# An antibody Fv against a Prunus B3 domain

The target was a TF-B3 domain-containing protein from Prunus, possibly a single domain of it. Its site comprised several strands and nearby loops, together with a stretch near the C-terminus.

Target sequence: MELAHGVKKVITATDVGRLVVTRKILAVLPPVNPGNAISINVFDSLTDRVYVFQLAGRRGRYLKPVLQSRGWKRFVNDKGIAVGDVVWFWEEENPTYQTQYRITVFKPNLFPGHPDLHGV

Starting Fv: VH: QVQLQQSGAELAKPGASVNLSCKASGYNFTESVIHWVKQRPGQGLEWIGYIIPFFDSTSYNQQFKDKATLTADKSSSTAYMQLSRLTYEDSSVYYCARIPSFEDPDRNRIDVWGTGTTVTVSS VL: DVLMTQIPLSLPVSLGDQASISCRSSQNVINKDGINMLEWYLQKPGQSPKLLIYKASNRASGVPDRFSGSGSGTDFTLKISRVEAEDLGVYYCFQRLHVPLTFGSGTKLEIK

This is the structural model for those sequences.
């Protein structure tokens, strides 16, 4: 279910520092106004950890929200995220960890010939 | 204990189809990668393709694109390969083999092979 | 397609001998992270292949230290320091960088 409705992003250089939230990713996240921020708890099964990302609305015309904070930087470091990796994000209730979101990383360099994940 | 148990031998006529199964146990099948490999009698190994059940996505050797169809059933931890329009050249042993996880770079290798399924195409 | 050339095709040995098998790829198999996407397998008679070496030089779990892999880029070598009866069979190198993924033609290790 979640993966059939999950959303993805190809990581850019900017995203390594803080993830720029696309419209598709924002559609599954709580709303946030410019200049405001909320914390979301996100589970990654490979590390078996909960990461706390700050969803921050940016000021300025046409600026997209970001996922940032020490939690994002810890996630990037723990997963060795590089430019061109693909992040998958979806809603998933986990009562054990009390999280409502889940995240995973696909590393295309490890799977040659895999179909392009940019579009679906 | 990690195992890939493959279905039993198949005897088929030219033009028919067969469906080969590869049942995984002892590990997380959904996050793994399953490769399929052909070995003709007395010959070397030939890569057919792989499937990643988590994404329900595949990659094929171009030579097998119209011959083999790879699927996976996450609920039964079973990968399948259908071979269509069989010819005598399809008579071979077919192996499945795994990469343990698409997520873990430290385990990115084909480390466990299935038991193999012999397909014999005969009129 | 990347051609994987193994030399020799047949390697007769006495037990206790050192054995050396060469594998050459027609293209470089180092990925963007600097990793040799090169594996070695042993297939004993009547059995499925078994992983020996990954990343050109790393022994798989449970593989004896008499097996060693070396090389980088296009030229690779598998060595067995003291051949035992259980080492007999066909050895394959395999590149996993370029689609279609390709095996070497195999080297049969057999008793003189």
């Amino acid at each position: 279910m979640e993966l059939a409705h999950g959303v993805k992003k190809v990581i850019t250089a900017t995203d390594v520092g803080r993830l720029v939230v696309t419209r598709k990713i924002l559609a599954v996240l709580p709303p946030v106004n410019p200049g405001n921020a909320i914390s979301i708890n996100v589970f990654d099964s490979l590390t078996d950890r909960v990461y706390v990302f700050q969803l921050a609305g940016r000021r300025g015309r046409y600026l997209k929200p970001v996922l940032q904070s020490r939690g994002w930087k810890r996630f990037v470091n723990d997963k060795g995220i590089a430019v061109g990796d693909v992040v998958w994000f979806w809603e998933e209730e986990n009562p054990t960890y009390q999280t409502q979101y889940r995240i995973t990383v696909f590393k295309p360099n490890l799977f040659p010939g895999h179909p392009d994940l940019h579009g679906v | 204990q990690v195992q890939l148990q493959q279905s039993g031998a198949e005897l088929a006529k030219p033009g028919a189809s067969v469906n080969l199964s590869c049942k995984a146990s002892g590990y997380n099948f959904t996050e793994s990668v399953i490769h399929w490999v052909k070995q003709r009698p007395g010959q070397g190994l030939e890569w057919i393709g792989y499937i990643i059940p988590f994404f329900d996505s595949t990659s094929y050797n171009q030579q097998f694109k119209d011959k083999a169809t790879l699927t996976a059933d996450k609920s039964s931890s079973t990968a399948y390969m259908q071979l269509s329009r069989l010819t005598y050249e399809d008579s071979s042993v077919y192996y499945c083999a795994r990469i343990p996880s698409f997520e873990d770079p430290d385990r990115n290798r084909i480390d466990v092979w299935g038991t193999g399924t012999t397909v014999t195409v005969s009129s | 397609d990347v051609l994987m050339t193994q030399i020799p095709l047949s390697l007769p040995v006495s037990l206790g001998d050192q054995a050396s098998i060469s594998c050459r790829s027609s293209q470089n198999v180092i990925n963007k992270d600097g990793i040799n996407m090169l594996e070695w397998y042993l297939q004993k008679p009547g059995q499925s292949p078994k992983l020996l070496i990954y990343k050109a030089s790393n022994r798989a779990s449970g593989v004896p230290d008499r097996f060693s892999g070396s090389g980088s880029g296009t030229d690779f070598t598998l060595k067995i320091s003291r051949v035992e009866a259980e080492d007999l069979g066909v050895y394959y190198c395999f590149q996993r960088l370029h689609v279609p993924l390709t095996f070497g033609s195999g080297t049969k290790l057999e008793i003189k």

Numbering runs sequentially along each chain, so VH and VL positions follow no antibody scheme. All structures and binding outcomes here were computed, not measured. Each mutant was made from, and compared with, the best design so far, called the working design.

## The light chain and neighboring VH loops

Per the model, VL L101Y probably enhanced recognition of the target. Leu101, in CDR-L3, had made no steady contact, whereas Tyr101 hydrogen-bonded to the backbone of target Pro112. Proline has no backbone NH but offers a carbonyl, which tyrosine's reach and hydroxyl plausibly suited. This mutant became the working design.

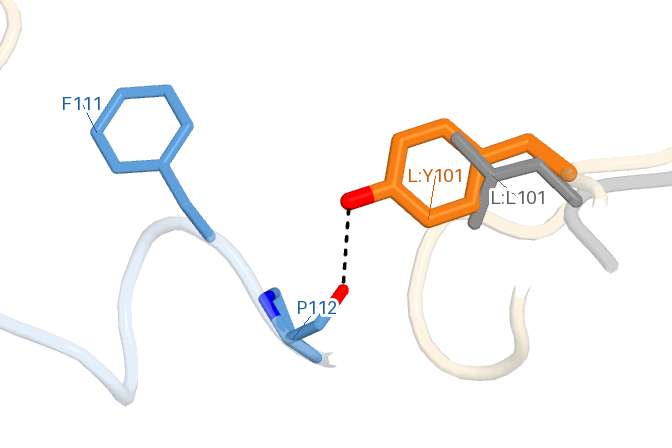
VL L101Y beside target Phe111 and Pro112, with the old side chain gray, the new one orange and target residues blue. In every panel, a dashed line is a polar contact in that particular model; a bond that most other predictions lack is treated as absent in the text.

When VH F54Y/F55V and VL K32R were modeled together, the complex was destabilized. In CDR-H2, Tyr54 kept its packing and added a hydrogen bond to target Ser45, while VL Arg32 settled against target Asn109. However, Val55 retained only Trp88 and Phe106 of the target, losing Leu3, Thr104 and Leu117. That shrunken hydrophobic contact was a plausible cause, though untested alone.

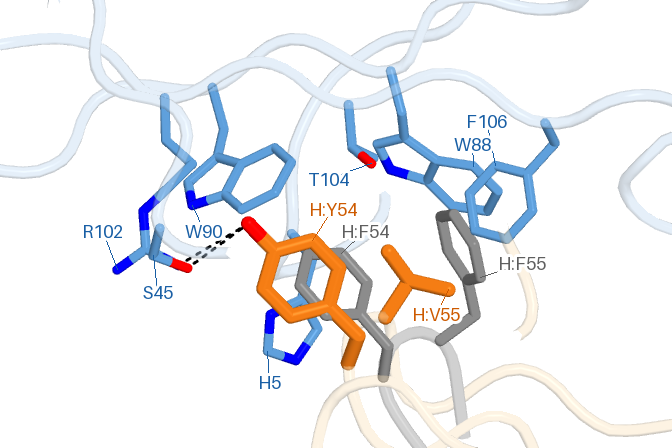
VH F54Y/F55V near target Ser45, Trp88, Trp90, Thr104 and Phe106.

Introducing VH N108Y with VL D33L/L97I was predicted to lower binding sharply. Tyr108, in CDR-H3, still bonded to the backbone of target Leu110 and also reached Phe111. VL Ile97 lay against target Pro112 as leucine had. In CDR-L1, Leu33 could not reproduce the hydrogen bond from Asp33 to target Asn109, but the blame could not be assigned to one mutation.

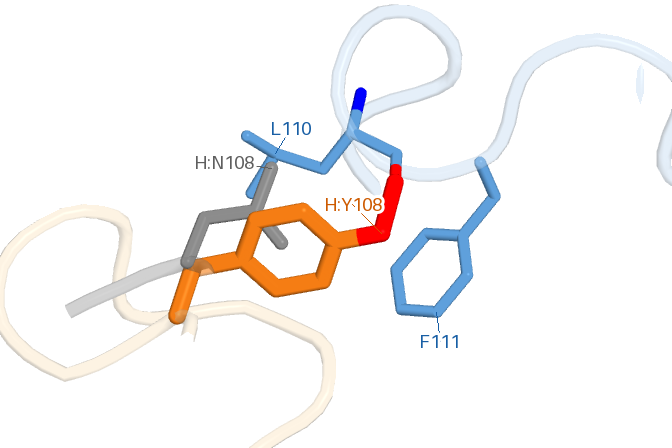
VH N108Y beside target Leu110 and Phe111.

## CDR-H1 and CDR-H2

The model suggested that VH E31R impaired recognition. Glu31, in CDR-H1, had only grazed target Leu46. Arg31 gained a hydrogen bond to target Thr104, but VH Phe54 lost its contact with Leu46. In this setting, the new polar contact may not have repaid the lost packing.

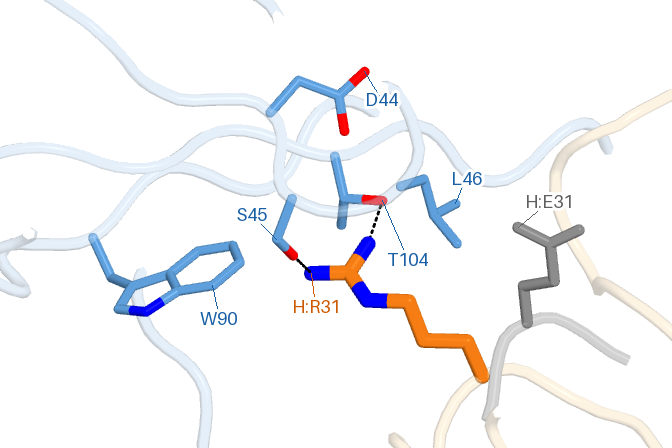
VH E31R near target Ser45, Leu46 and Thr104.

Modeling VH S57T left the complex greatly destabilized. Ser57, in CDR-H2, had hydrogen-bonded to target His114 and Asp116, and threonine kept only the His114 bond. VH Phe54 and Phe55 also lost contact with target Leu46 and Thr104, respectively. The extra methyl group may have misaligned the hydroxyl and disturbed the loop.

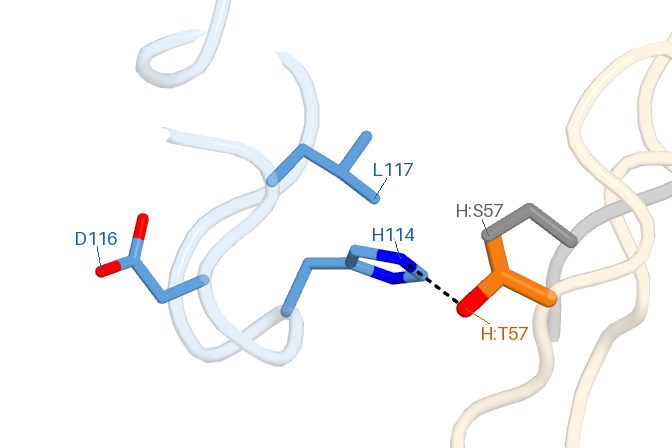
VH S57T beside target His114, Asp116 and Leu117.

## CDR-H3 and CDR-L3

VH T58I/E103S/N108L was expected to lower binding. Position 58 stayed at the fringe of the interface. Ser103 made hydrogen bonds to target Lys79 and Thr104 but surrendered the salt bridge between Glu103 and Lys79. Leu108 traded a hydrogen bond to the backbone of target Leu110 for contact with Phe111. Either exchange could have been costly.

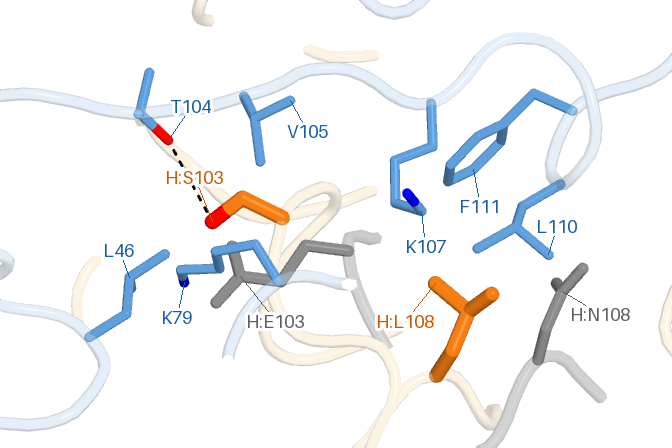
VH E103S/N108L near target Lys79, Thr104, Leu110 and Phe111.

Per the model, VL L97I on its own probably left recognition intact. Both isomers rested against target Pro112, as might be expected of similar nonpolar side chains, although VL Met37 lost touch with that proline. The working design kept leucine. This mutation alone therefore seemed unlikely to explain the earlier drop with VH N108Y and VL D33L.

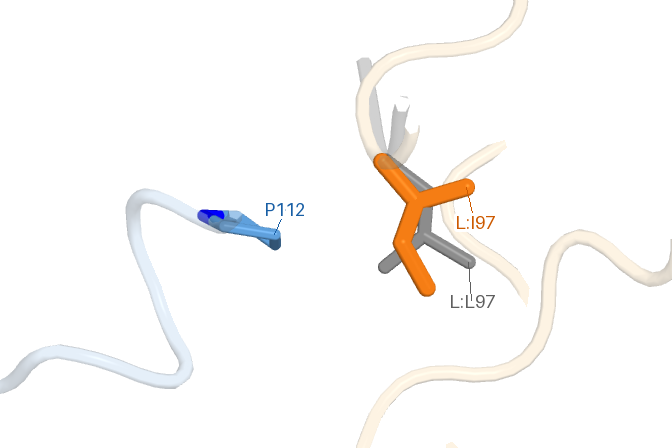
VL L97I beside target Pro112.

When VH N108L was modeled alone, the complex was destabilized. Leucine again covered target Leu110 and Phe111 at the expense of asparagine's hydrogen bond. Farther away, VH Phe54 and Phe55 lost packing, and VH Ser57 lost its bond to target Asp116. Leucine's shape may have shifted how the Fv sat on the site.

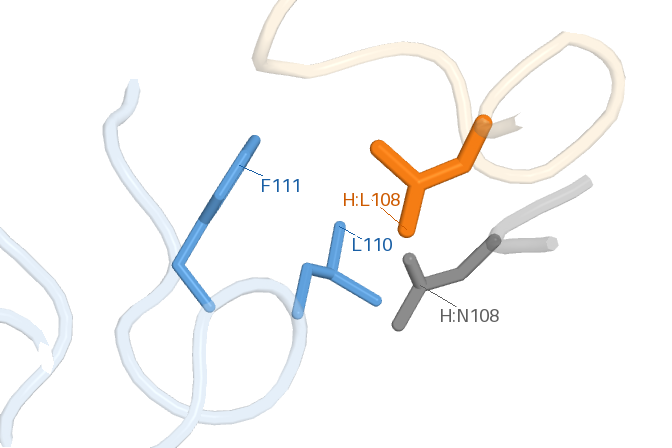
VH N108L beside target Leu110 and Phe111.

## Around target Leu46

Introducing VH F54L/F102S with VL D33N was predicted to weaken binding severely. Previously, VH Phe54 had covered target Leu46, Trp90 and Thr104, VH Phe102 had spanned target Leu46 and Phe111, and VL Asp33 had bonded to target Asn109. The mutant could not be placed reliably on the target, so its contacts were unknown. Removing two aromatic rings at once may have contributed.

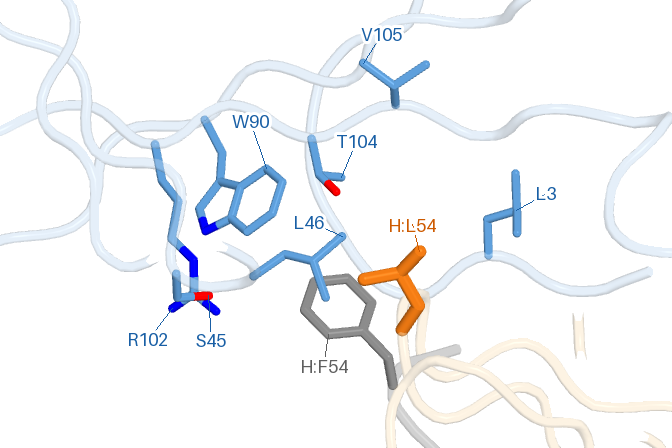
VH F54L near target Leu46, Trp90 and Thr104.

According to the model, VH F54I probably impaired recognition. Isoleucine held on to target Trp90 but not Leu46 or Thr104, and VH Ser57 came away from target Asp116 and Leu117. A compact, branched side chain apparently could not span the surface that the flat ring had covered.

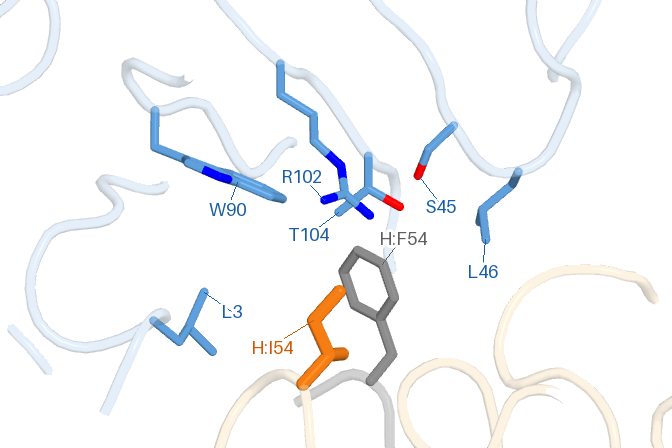
VH F54I near target Leu46, Trp90 and Thr104.

When VH E31R/P53V/E103D was modeled, the complex was stabilized, and this mutant became the working design. Arg31 now lay against target Leu46, and Asp103 preserved the salt bridge to target Lys79. Val53 made no steady contact, but neighboring VH Ile52 gained target Phe106 and Phe111, and VH Asn28 bonded to the backbone of target Leu46.

These gains came despite like charges close together: VH Arg31 near target Lys79, and VH Asp103 near target Asp44. Since E31R alone had been unfavorable, the benefit presumably depended on one or both of the accompanying mutations.

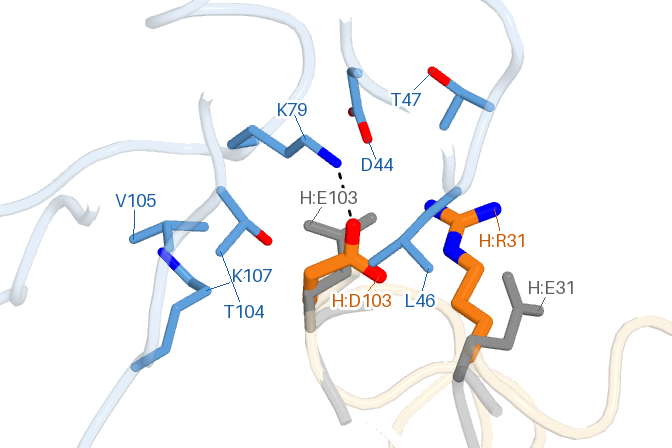
VH E31R/E103D near target Asp44, Leu46 and Lys79.

Introducing VH R31K was predicted to lower binding. Lysine kept the positive charge and the packing against target Leu46, and even hydrogen-bonded to that residue's backbone. Meanwhile, VH Asn28 lost its own bond there. The contacts did not clearly explain why this exchange was unfavorable.

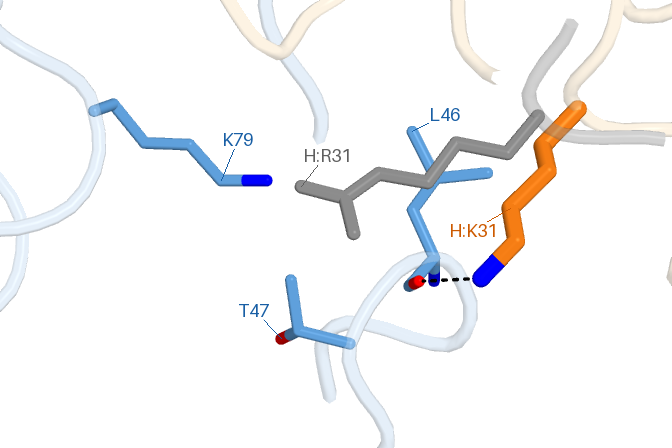
VH R31K near target Leu46, Thr47 and Lys79.

## The hydrophobic surfaces at target Phe111 and Trp90

Per the model, VH N108V probably enhanced recognition, and it was carried into the working design. Like leucine earlier, valine gave up the backbone hydrogen bond and touched target Leu110 and Phe111. This time, VH Ile99 also closed onto target Phe111 and VL Met37 onto target Leu110. The smaller side chain may have let its neighbors pack better, although leucine had been tested in a different background.

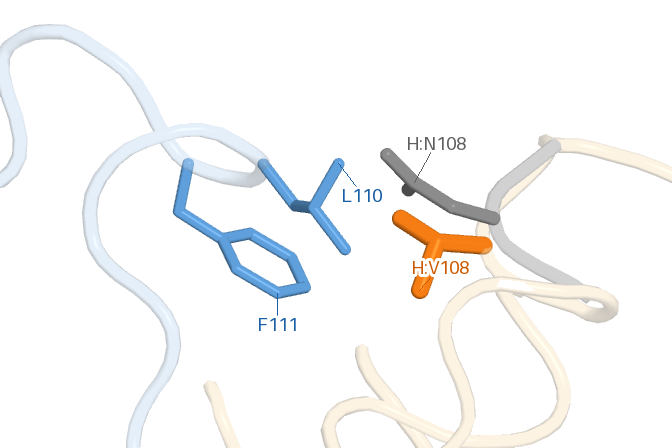
VH N108V beside target Leu110 and Phe111.

With VH F102E, the modeled complex was strongly destabilized. Phe102, in CDR-H3, had bridged target Leu46 and Phe111, whereas glutamate reached only Phe111. The bond from VH Asn28 to the target backbone also disappeared. A carboxylate is costly to strip of water, and this nonpolar surface probably offered little in return.

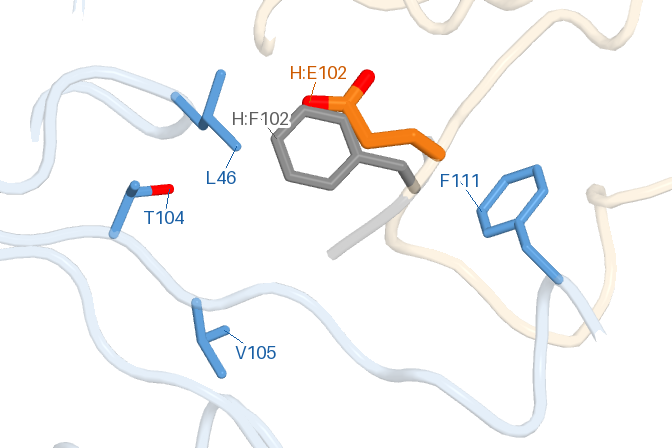
VH F102E near target Leu46 and Phe111.

Introducing VH F54I into this newer working design was predicted to lower binding drastically. Phe54 had by now been touching target Leu3, Leu46, Trp90 and Thr104, and isoleucine kept only the leucines. VH Ser57 again lost its bond to target Asp116. Isoleucine thus covered only part of the patch in both backgrounds.

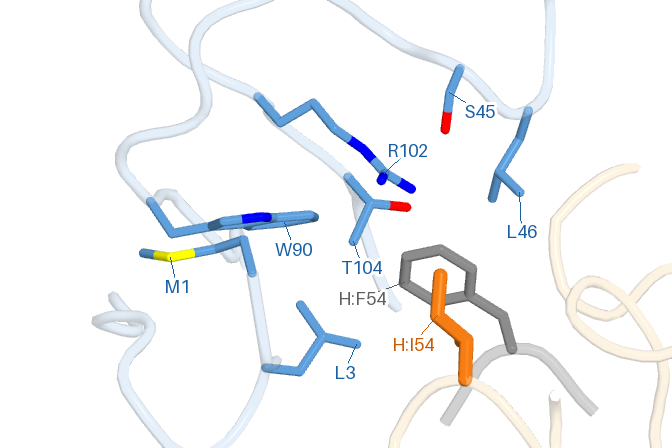
VH F54I near target Leu3, Leu46, Trp90 and Thr104.

The model indicated that VH I99S/D103S with VL Y101L severely impaired recognition. VH Ser99 hardly reached target Phe111, VH Ser103 lacked the salt bridge to target Lys79, and VL Leu101 lost the bond to the backbone of target Pro112. A new salt bridge between VH Arg31 and target Asp48 evidently did not compensate. The individual costs could not be separated.

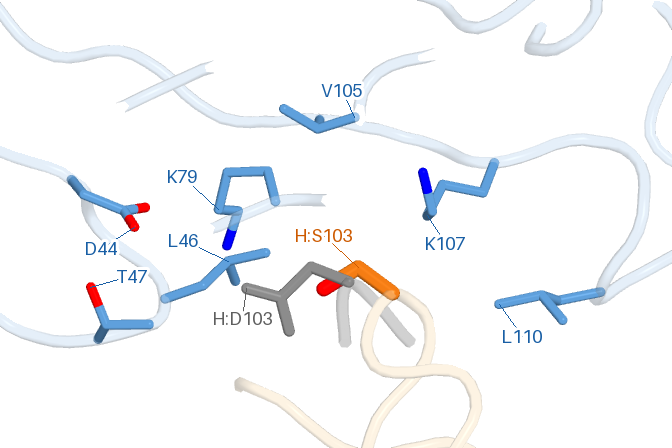
VH D103S near target Asp44, Leu46 and Lys79.

When VH F54S was modeled, the complex was destabilized. Serine merely brushed target Leu46 and left the rest of the ring's patch uncovered, while VH Phe55 lost target Trp88 and Thr104. The ring may therefore have supported its neighbor as well. The contacts did not explain why serine cost less than isoleucine in the same background.

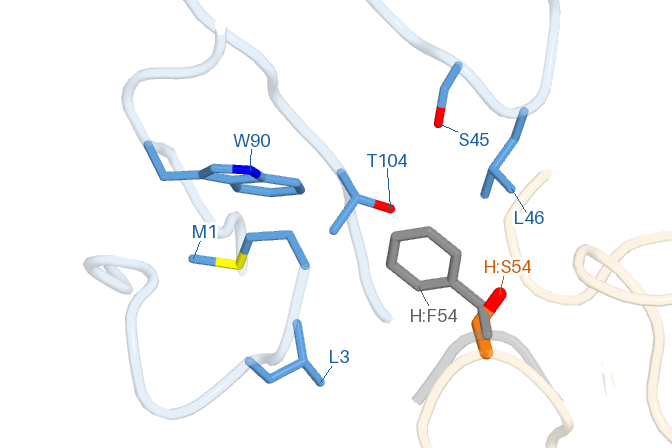
VH F54S near target Leu3, Leu46, Trp90 and Thr104.

## What the site wanted from a binder

The best design overall carried VH E31R/P53V/E103D/N108V and VL L101Y. It was predicted to bind far better than the starting Fv, with a confidently modeled interface.

Final Fv: VH: QVQLQQSGAELAKPGASVNLSCKASGYNFTRSVIHWVKQRPGQGLEWIGYIIVFFDSTSYNQQFKDKATLTADKSSSTAYMQLSRLTYEDSSVYYCARIPSFDDPDRVRIDVWGTGTTVTVSS VL: DVLMTQIPLSLPVSLGDQASISCRSSQNVINKDGINMLEWYLQKPGQSPKLLIYKASNRASGVPDRFSGSGSGTDFTLKISRVEAEDLGVYYCFQRLHVPYTFGSGTKLEIK

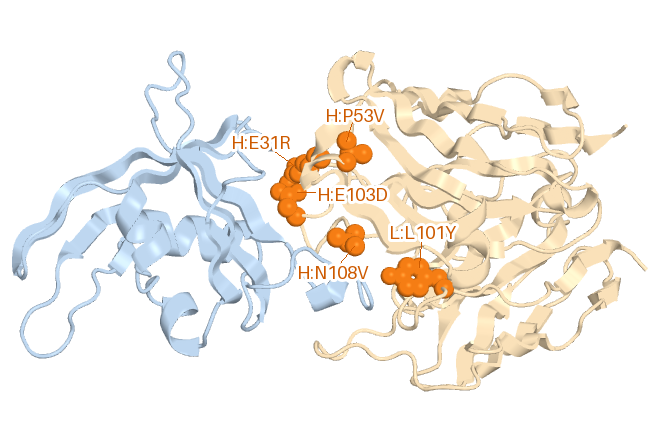
The whole final complex, with the target pale blue, the binder pale orange and side chains that differ from the start as orange spheres.

The predictions favored a hydrophobic center. Phenylalanines at VH 54 and 55 covered the target patch around Trp88, Trp90 and Phe106, and another at VH 102 joined target Leu46 to Phe111. VH Ile99 and a small, nonpolar valine at VH 108 added to the packing around target Phe111.

Around that center, they favored precisely placed polar groups: tyrosine at VL 101 for the backbone of target Pro112, and serine at VH 57 for target His114 and Asp116. An acid at VH 103 for target Lys79 and aspartate at VL 33 for target Asn109 also seemed worth keeping, though their removal was tested only in combinations. Arginine at VH 31 was favored only alongside VH P53V/E103D, while VL 97 tolerated leucine or isoleucine.

The predictions argued against a smaller side chain at VH 54, glutamate at VH 102 and leucine at VH 108. They also disfavored two seemingly conservative swaps, threonine at VH 57 and lysine for arginine at VH 31.